# Reshaping a nanobody interface against a chemotaxis protein

The target is a chemotaxis protein, or possibly one domain of it: MKLEGMILDDSDIIQETKTDRGTGQQIQIGKLNLITTNPTSTIEVKIGTDLWNGGEGGKILKQFIGKRMNFEVEYKAFSFGNDEGKHVSLTGFHLFALPESNK

The starting binder is a nanobody: QVQLVESGGGLVQAGGSLRLSCAASGRTSGIEASGWFRQAPGKEREFVAVVLVNFGDTDYAHSVKGRFTISRDNAKNTVYLQMNSLKPEDTAVYYCAVATRLSSGGYEDYWGQGTQVTVSS

Numbering is sequential along each chain and follows no antibody scheme. The site is built mainly from strands and loops. The nanobody's CDR2 lies against target Lys18, Ile29 and Thr49, while CDR1, CDR3 and the framework gather around target Phe78 and Phe80.

All structures and changes in binding described here are computed, and none has been measured. Each candidate adds mutations to the best nanobody so far, the incumbent, and is compared with it.

## CDR3 and the target's Glu74

The first candidate changes arginine 101 to phenylalanine. The arginine packs against target Glu74 and forms a salt bridge with it. Predicted affinity falls, and the complex can no longer be modelled reliably. A neutral ring cannot pair with a carboxylate, which is the likely cause.

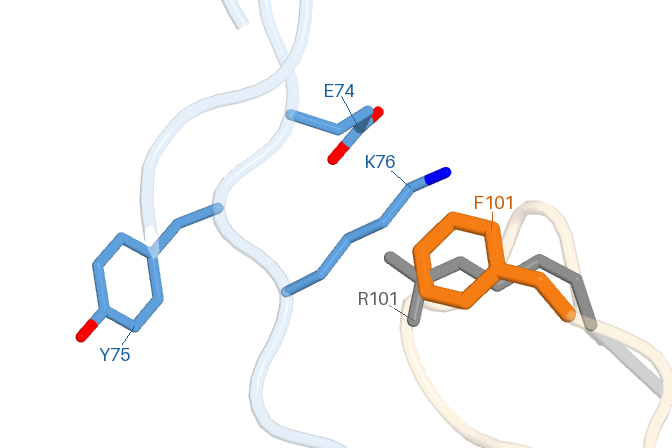
Arginine 101 to phenylalanine, with the old side chain gray, the new one orange, and target Glu74, Tyr75 and Lys76 blue. Here and below, any dashes link polar atoms that lie close in one sampled model; only those that persist from model to model count as bonds in the text.

## CDR2 and its surroundings

Asparagine 54 to aspartate comes with valine 98 to threonine. The backbone of Asn54 hydrogen-bonds to that of target Thr49, and Val98 grazes target Phe80. The calculation disfavors the pair and yields no dependable structure. Aspartate may be repelled by the target's nearby Asp50, though either mutation could be responsible.

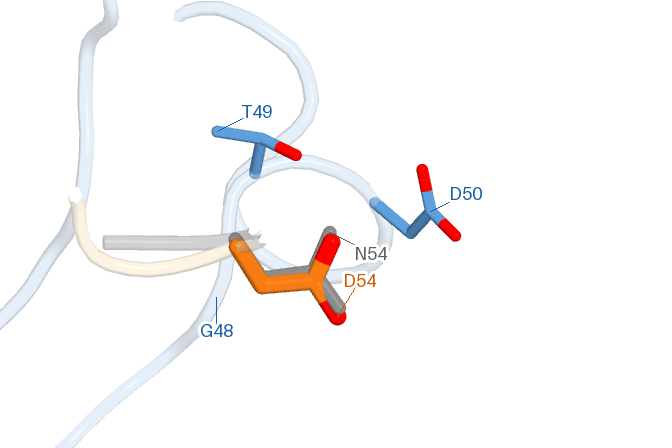
Asparagine 54 to aspartate, near target Gly48, Thr49 and Asp50.

Next come phenylalanine 55 to aspartate and glycine 56 to phenylalanine. Phe55 rests on target Ile29, Lys46, Ile47, Gly48, Leu90 and His94, while Gly56 brushes Ile27. This candidate underperforms in silico, and its placement is uncertain. Burying a charge against a largely nonpolar patch could be costly, as could fitting a rigid ring next door.

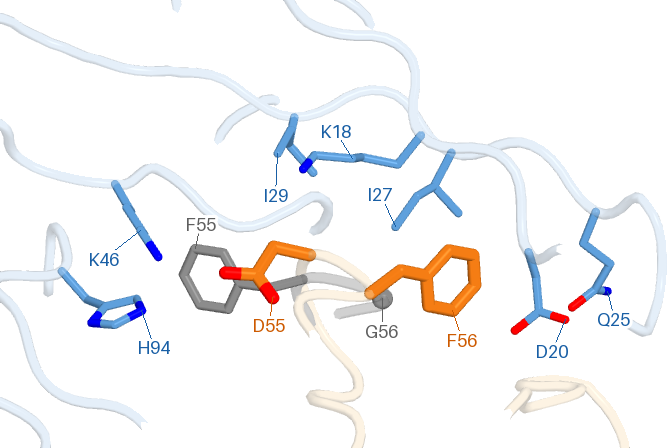
Phenylalanine 55 to aspartate and glycine 56 to phenylalanine, with target Lys18, Ile27, Ile29, Lys46 and His94.

Leucine 52 to tryptophan is paired with aspartate 59 to threonine. Leu52 lightly contacts target Phe78, Ser89 and Leu90, and Asp59 just reaches target His87. The combination is predicted to be damaging. Tryptophan may be too large, but there is no trustworthy model to check.

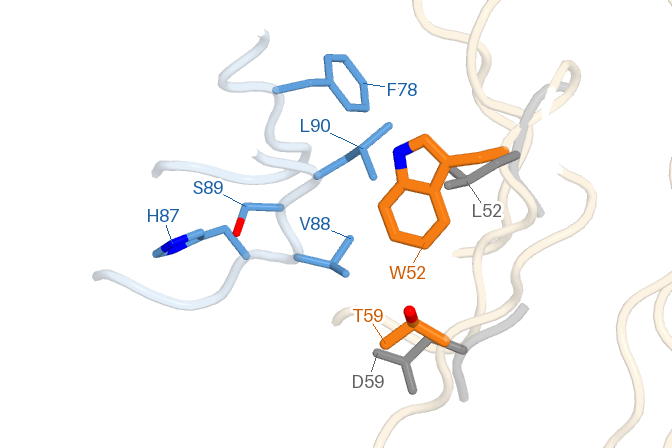
Leucine 52 to tryptophan and aspartate 59 to threonine, beside target Phe78, His87, Ser89 and Leu90.

Another candidate changes the same leucine 52 to phenylalanine, along with glycine 35 to histidine in CDR1, where the glycine skims target Phe80. Predicted affinity holds roughly steady, so the incumbent stays. Phe52 packs on target Phe78, Ser89 and Leu90, and His35 on Phe80. Those gains may be offset as the binder's Phe55 leaves target Ile29 and its Arg101 approaches the like-charged target Lys76.

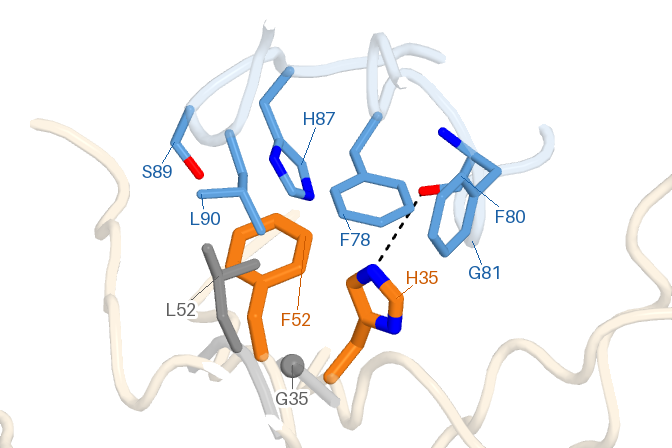
Leucine 52 to phenylalanine and glycine 35 to histidine, with target Phe78, Phe80, Ser89 and Leu90.

## CDR2 and CDR3 together

Glycine 56 to proline, alanine 97 to glycine and glycine 105 to asparagine arrive together. Gly56 grazes target Ile27, Ala97 packs on target Phe80, and Gly105 has no lasting contact. The set is disfavored by the calculation, with no reliable binding geometry. Proline may strain CDR2, and glycine removes the methyl group that meets Phe80, but these effects cannot be separated.

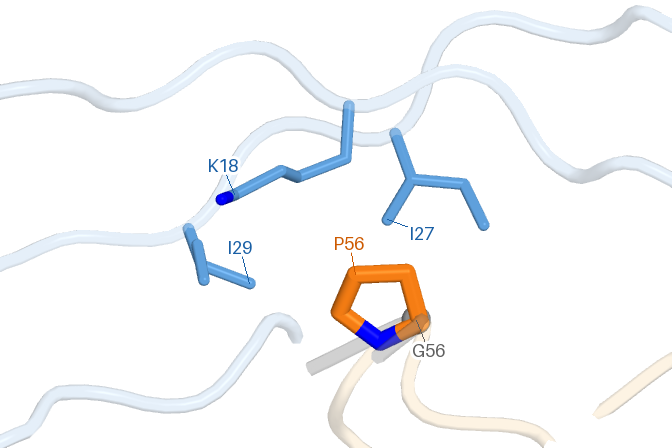
Glycine 56 to proline, near target Lys18, Ile27 and Ile29.

Aspartate 109 to proline alters a CDR3 residue at the fringe of target Phe80 and Gly81. It is predicted to be tolerated, without displacing the incumbent. Proline makes no steady contact, while the binder's Asn54 now packs on target Asp50. The aspartate apparently contributes little here.

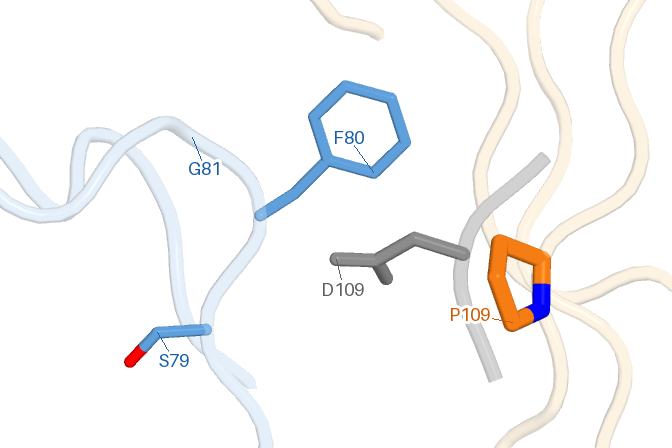
Aspartate 109 to proline, beside target Ser79, Phe80 and Gly81.

Aspartate 109 to leucine is then combined with asparagine 54 to arginine, at the backbone link to target Thr49. Predicted affinity falls sharply, and the docking becomes unclear. Since position 109 accepts proline, suspicion leans toward the arginine, whose bulk or charge may not fit despite the neighboring target Asp50.

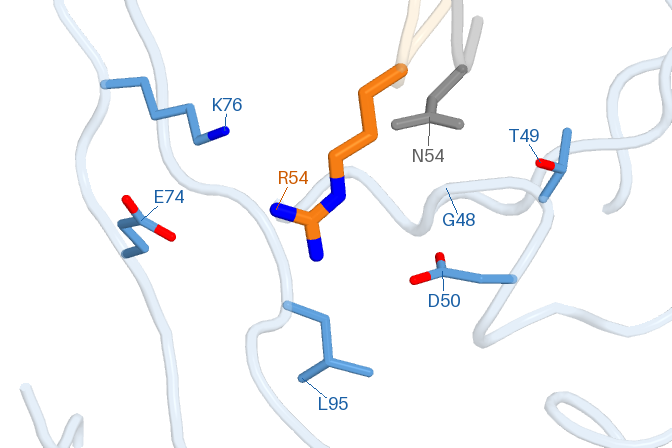
Asparagine 54 to arginine, with target Thr49, Asp50, Glu74 and Lys76.

The next candidate carries phenylalanine 55 to asparagine, alanine 97 to tyrosine and tyrosine 107 to tryptophan. The old residues pack on the target's Ile29 patch, Phe80 and Phe78, respectively. The calculation sees little difference, and the incumbent remains.

Asn55 keeps only the Ile29 contact, and Trp107 stays on Phe78. Tyr97 packs on target Phe80 and Gly81 and hydrogen-bonds to the Gly81 backbone, while framework Arg45 gains a salt bridge with target Glu84. Gains and losses may cancel, or the ring at 55 may matter less than its contacts suggest.

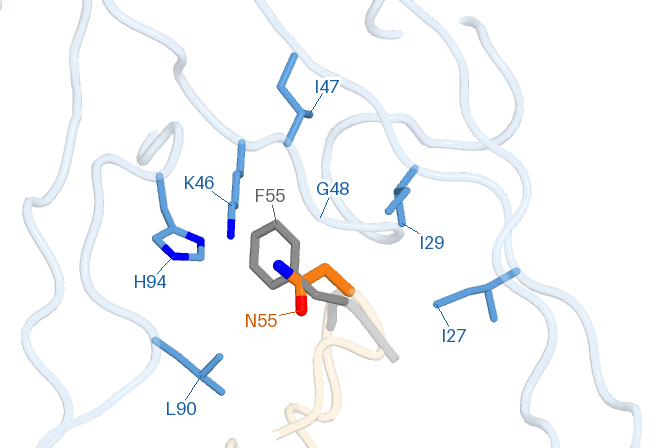
Phenylalanine 55 to asparagine, among target Ile29, Lys46, Leu90 and His94.

## CDR2 between the target's Leu90, Asp50 and Ile29

Leucine 52 to tyrosine, on its own, revisits the loose contact with target Phe78, Ser89 and Leu90. Predicted affinity is about unchanged, and the mutation is not kept. Tyrosine packs on these residues and hydrogen-bonds to Ser89, but the binder's Ala33 loses target Phe80. As with phenylalanine, filling this space seems to bring no net benefit.

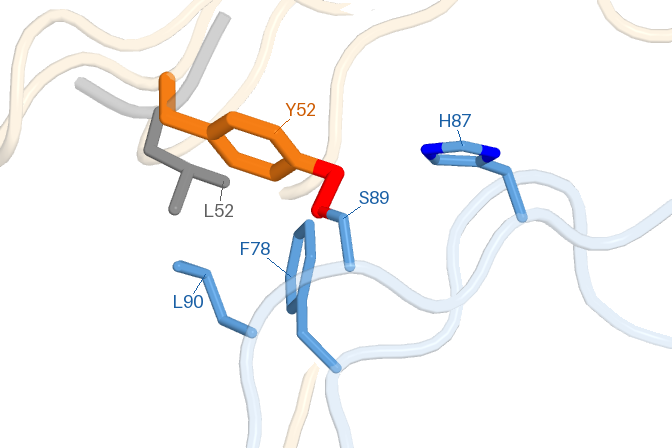
Leucine 52 to tyrosine, next to target Phe78, His87, Ser89 and Leu90.

Leucine 52 to isoleucine is tried with asparagine 54 to glutamine, again at the backbone link to target Thr49. The pair outperforms in silico and becomes the incumbent.

Ile52 packs on target Phe78. Gln54 preserves the backbone link, adds hydrogen bonds to the backbones of target Thr49 and Asp50, and both packs against and hydrogen-bonds to Asp50 itself. An extra methylene probably brings the amide within reach of these partners, although isoleucine may share the credit.

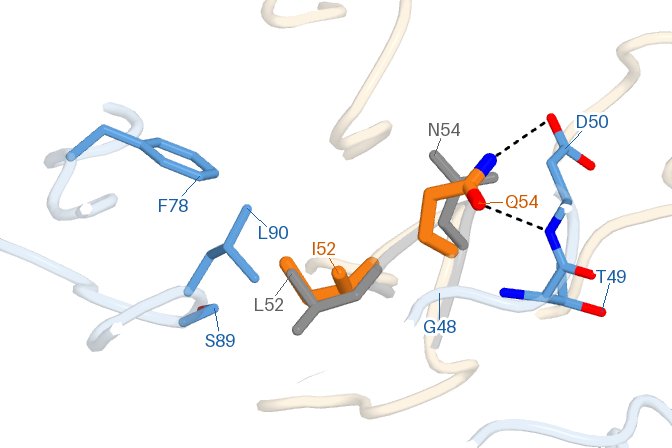
Asparagine 54 to glutamine and leucine 52 to isoleucine, with target Thr49, Asp50, Phe78 and Leu90.

On this background, phenylalanine 55 to leucine replaces the ring spanning target Ile29, Lys46, Ile47, Gly48, Leu90 and His94. Predicted affinity rises, making this the new incumbent. Leucine packs only on Ile29 and Lys46, and the binder's Ala33 loses target Phe78, so the contacts do not explain the gain. A smaller nonpolar side chain may simply fit with less strain.

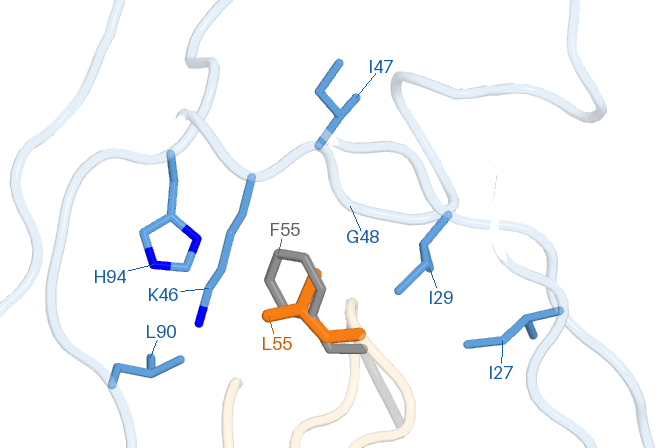
Phenylalanine 55 to leucine, among target Ile29, Lys46, Ile47 and His94.

Glutamine 54 to serine shortens the side chain that engages target Thr49 and Asp50. The mutation is predicted to be severely damaging. Only the backbone link to Thr49 survives. Because nothing else is mutated, this is good evidence that the modelled interface depends on glutamine's reach and hydrogen bonds.

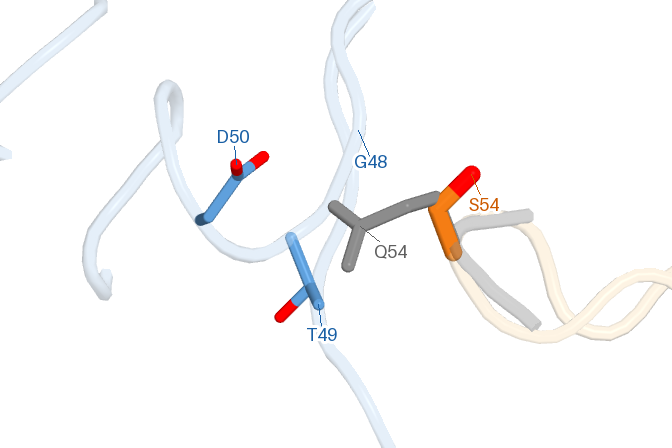
Glutamine 54 to serine, beside target Gly48, Thr49 and Asp50.

## Around the target's Phe78, Phe80 and His87

Glycine 35 to valine, leucine 55 to tryptophan and tyrosine 107 to leucine form one candidate. Gly35 brushes target Phe80, Leu55 packs on target Ile29 and Lys46, and Tyr107 lies on target Phe78. It underperforms badly in silico and gives no credible complex. Crowding at 55 would fit leucine's advantage over phenylalanine, but either other mutation could contribute.

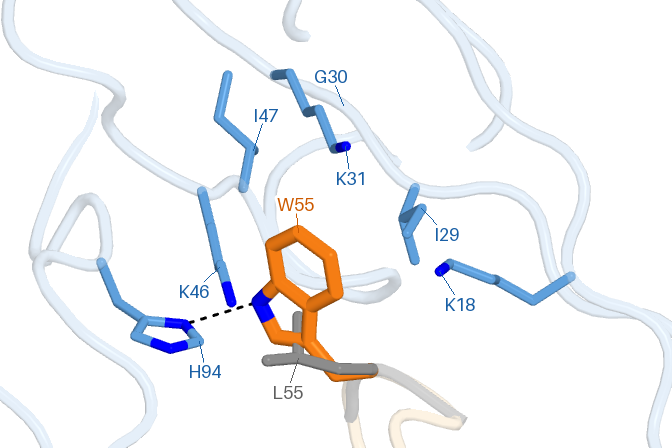
Leucine 55 to tryptophan, with target Lys18, Ile29, Lys46 and His94.

Valine 50 to glutamate joins glycine 56 to methionine and tyrosine 107 to tryptophan. In the incumbent, Val50 packs on target Phe80 and His87, Gly56 hardly reaches target Ile27, and Tyr107 meets Phe78. The calculation favors this candidate, and all three mutations are carried forward.

Glu50 hydrogen-bonds to target His87 and Ser89. Met56 lies across target Lys18, Thr19, Asp20 and Ile27, and Trp107 covers target Lys76, Phe78 and Leu90. The binder's Leu55 also gains a backbone hydrogen bond to Lys18. Polar pairing and broader packing could both help, and no single mutation can be credited.

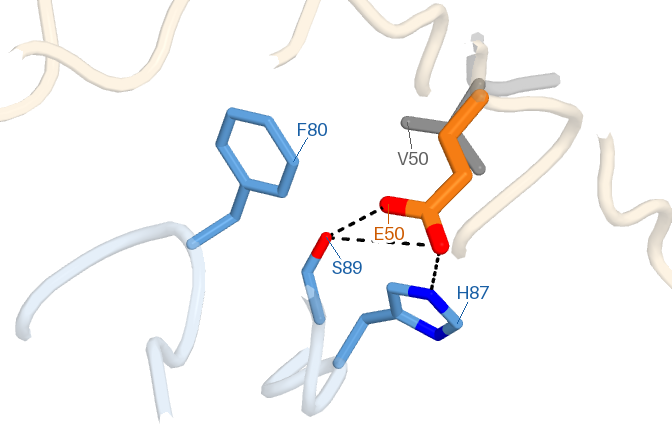
Valine 50 to glutamate, near target Phe80, His87 and Ser89.

Glutamate 50 to asparagine and glutamine 54 to arginine alter the hydrogen-bonding partners of target His87 and Ser89, and of target Asp50, respectively. Predicted affinity falls steeply, leaving the binding geometry unresolved. Both candidates with Arg54 fare very poorly, which suggests that it is a bad fit, though it never appears alone.

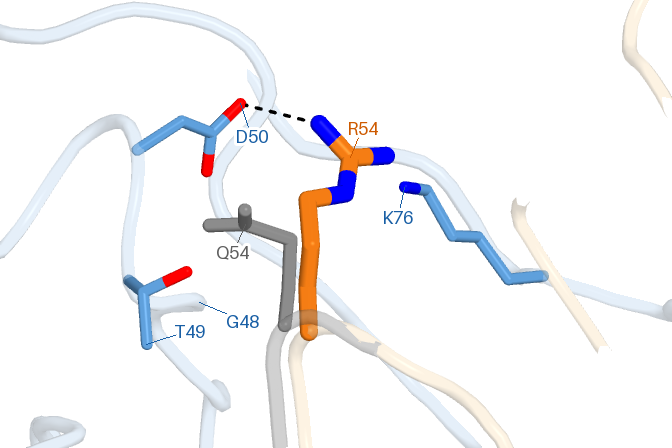
Glutamine 54 to arginine, with target Gly48, Thr49, Asp50 and Lys76.

Methionine 56 to glycine comes with tryptophan 107 to serine and aspartate 109 to arginine. Met56 covers target Lys18 to Asp20 and Ile27, Trp107 covers target Lys76, Phe78 and Leu90, and Asp109 now hydrogen-bonds to the target's Gly81 backbone. The set is predicted to be damaging.

Gly56 merely grazes Ile27, Ser107 retains only Phe78, and the binder's Leu55 loses its bond to Lys18. Arg109 packs on target Phe80 and hydrogen-bonds to the target's Ser79 backbone, which probably cannot make up for the lost packing.

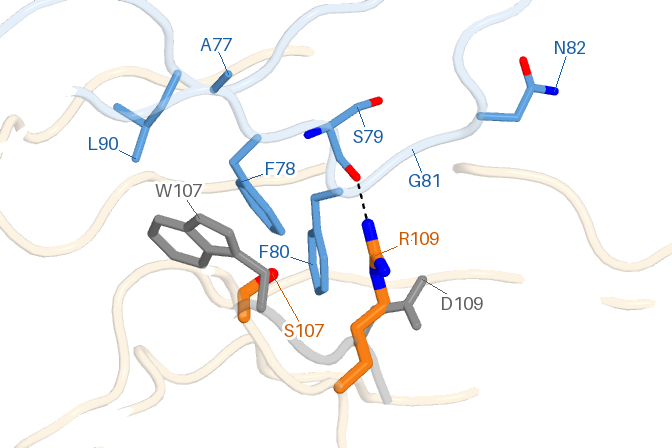
Aspartate 109 to arginine and tryptophan 107 to serine, beside target Phe78, Ser79, Phe80 and Leu90.

Glutamate 50 to asparagine returns with aspartate 109 to phenylalanine. The old residues hydrogen-bond to target His87 and Ser89, and to the target's Gly81 backbone, respectively. The pair is predicted to be tolerated, and the incumbent stands.

Asn50 keeps the Ser89 bond and packs on target Phe80. Phe109 packs on target Phe78, Ser79 and Phe80, while framework Trp111 loses Phe80. This points further toward Arg54 as the earlier problem, unless Phe109 is masking a cost at 50.

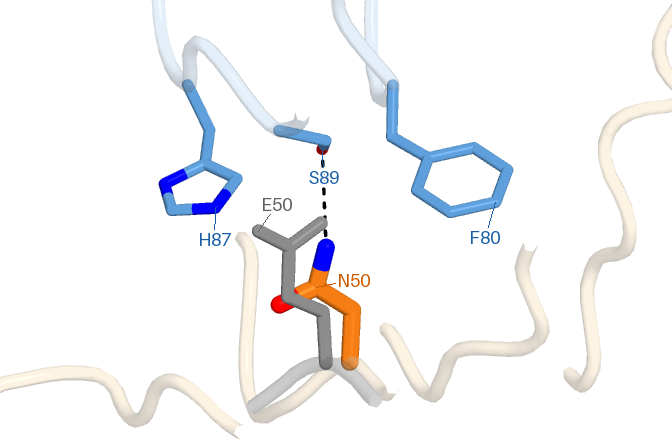
Glutamate 50 to asparagine, with target Phe80, His87 and Ser89.

## The interface as a whole

The best design overall carries Glu50, Ile52, Gln54, Leu55, Met56 and Trp107. Its predicted affinity is far above that of the start, and its modelled interface is moderately confident.

Its sequence is: QVQLVESGGGLVQAGGSLRLSCAASGRTSGIEASGWFRQAPGKEREFVAEVIVQLMDTDYAHSVKGRFTISRDNAKNTVYLQMNSLKPEDTAVYYCAVATRLSSGGWEDYWGQGTQVTVSS

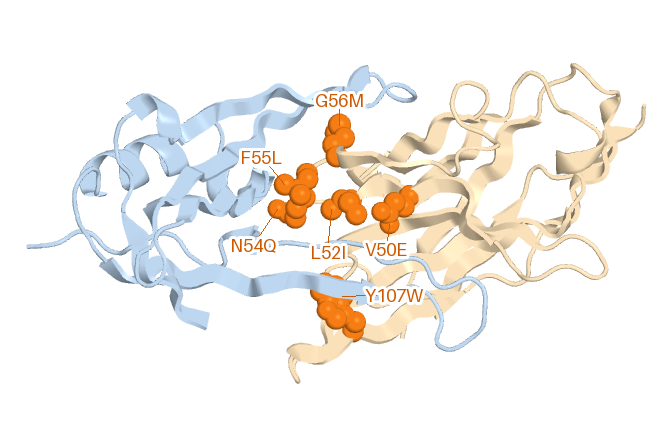
The final complex, with the target pale blue, the binder pale orange, and side chains that differ from the start as orange spheres.

The predictions most clearly favor glutamine at binder position 54, reaching target Thr49 and Asp50, and a medium-sized nonpolar leucine at 55, against target Ile29 and Lys46. They also favor keeping Arg101 opposite target Glu74. The model retains salt bridges from binder Glu32 to target Lys76 and from binder Asp57 to target Lys18, though neither is tested.

As a group, the predictions favor a hydrogen-bonding side chain at 50 for target His87 and Ser89, a flexible methionine at 56 over target Ile27, and a broad aromatic at 107 on target Phe78. Target Phe80 stays surrounded by the binder's Ala33, Phe37, Ala97, Ala99 and Trp111. Isoleucine suffices at 52, where rings bring no predicted gain, and 109 accepts quite different side chains.

The calculations argue against serine at 54 and phenylalanine at 101. With less certainty, since these appear only in combinations, they disfavor charged residues at 54, aspartate or tryptophan at 55, tryptophan at 52, proline or phenylalanine at 56, and smaller nonaromatic side chains at 107.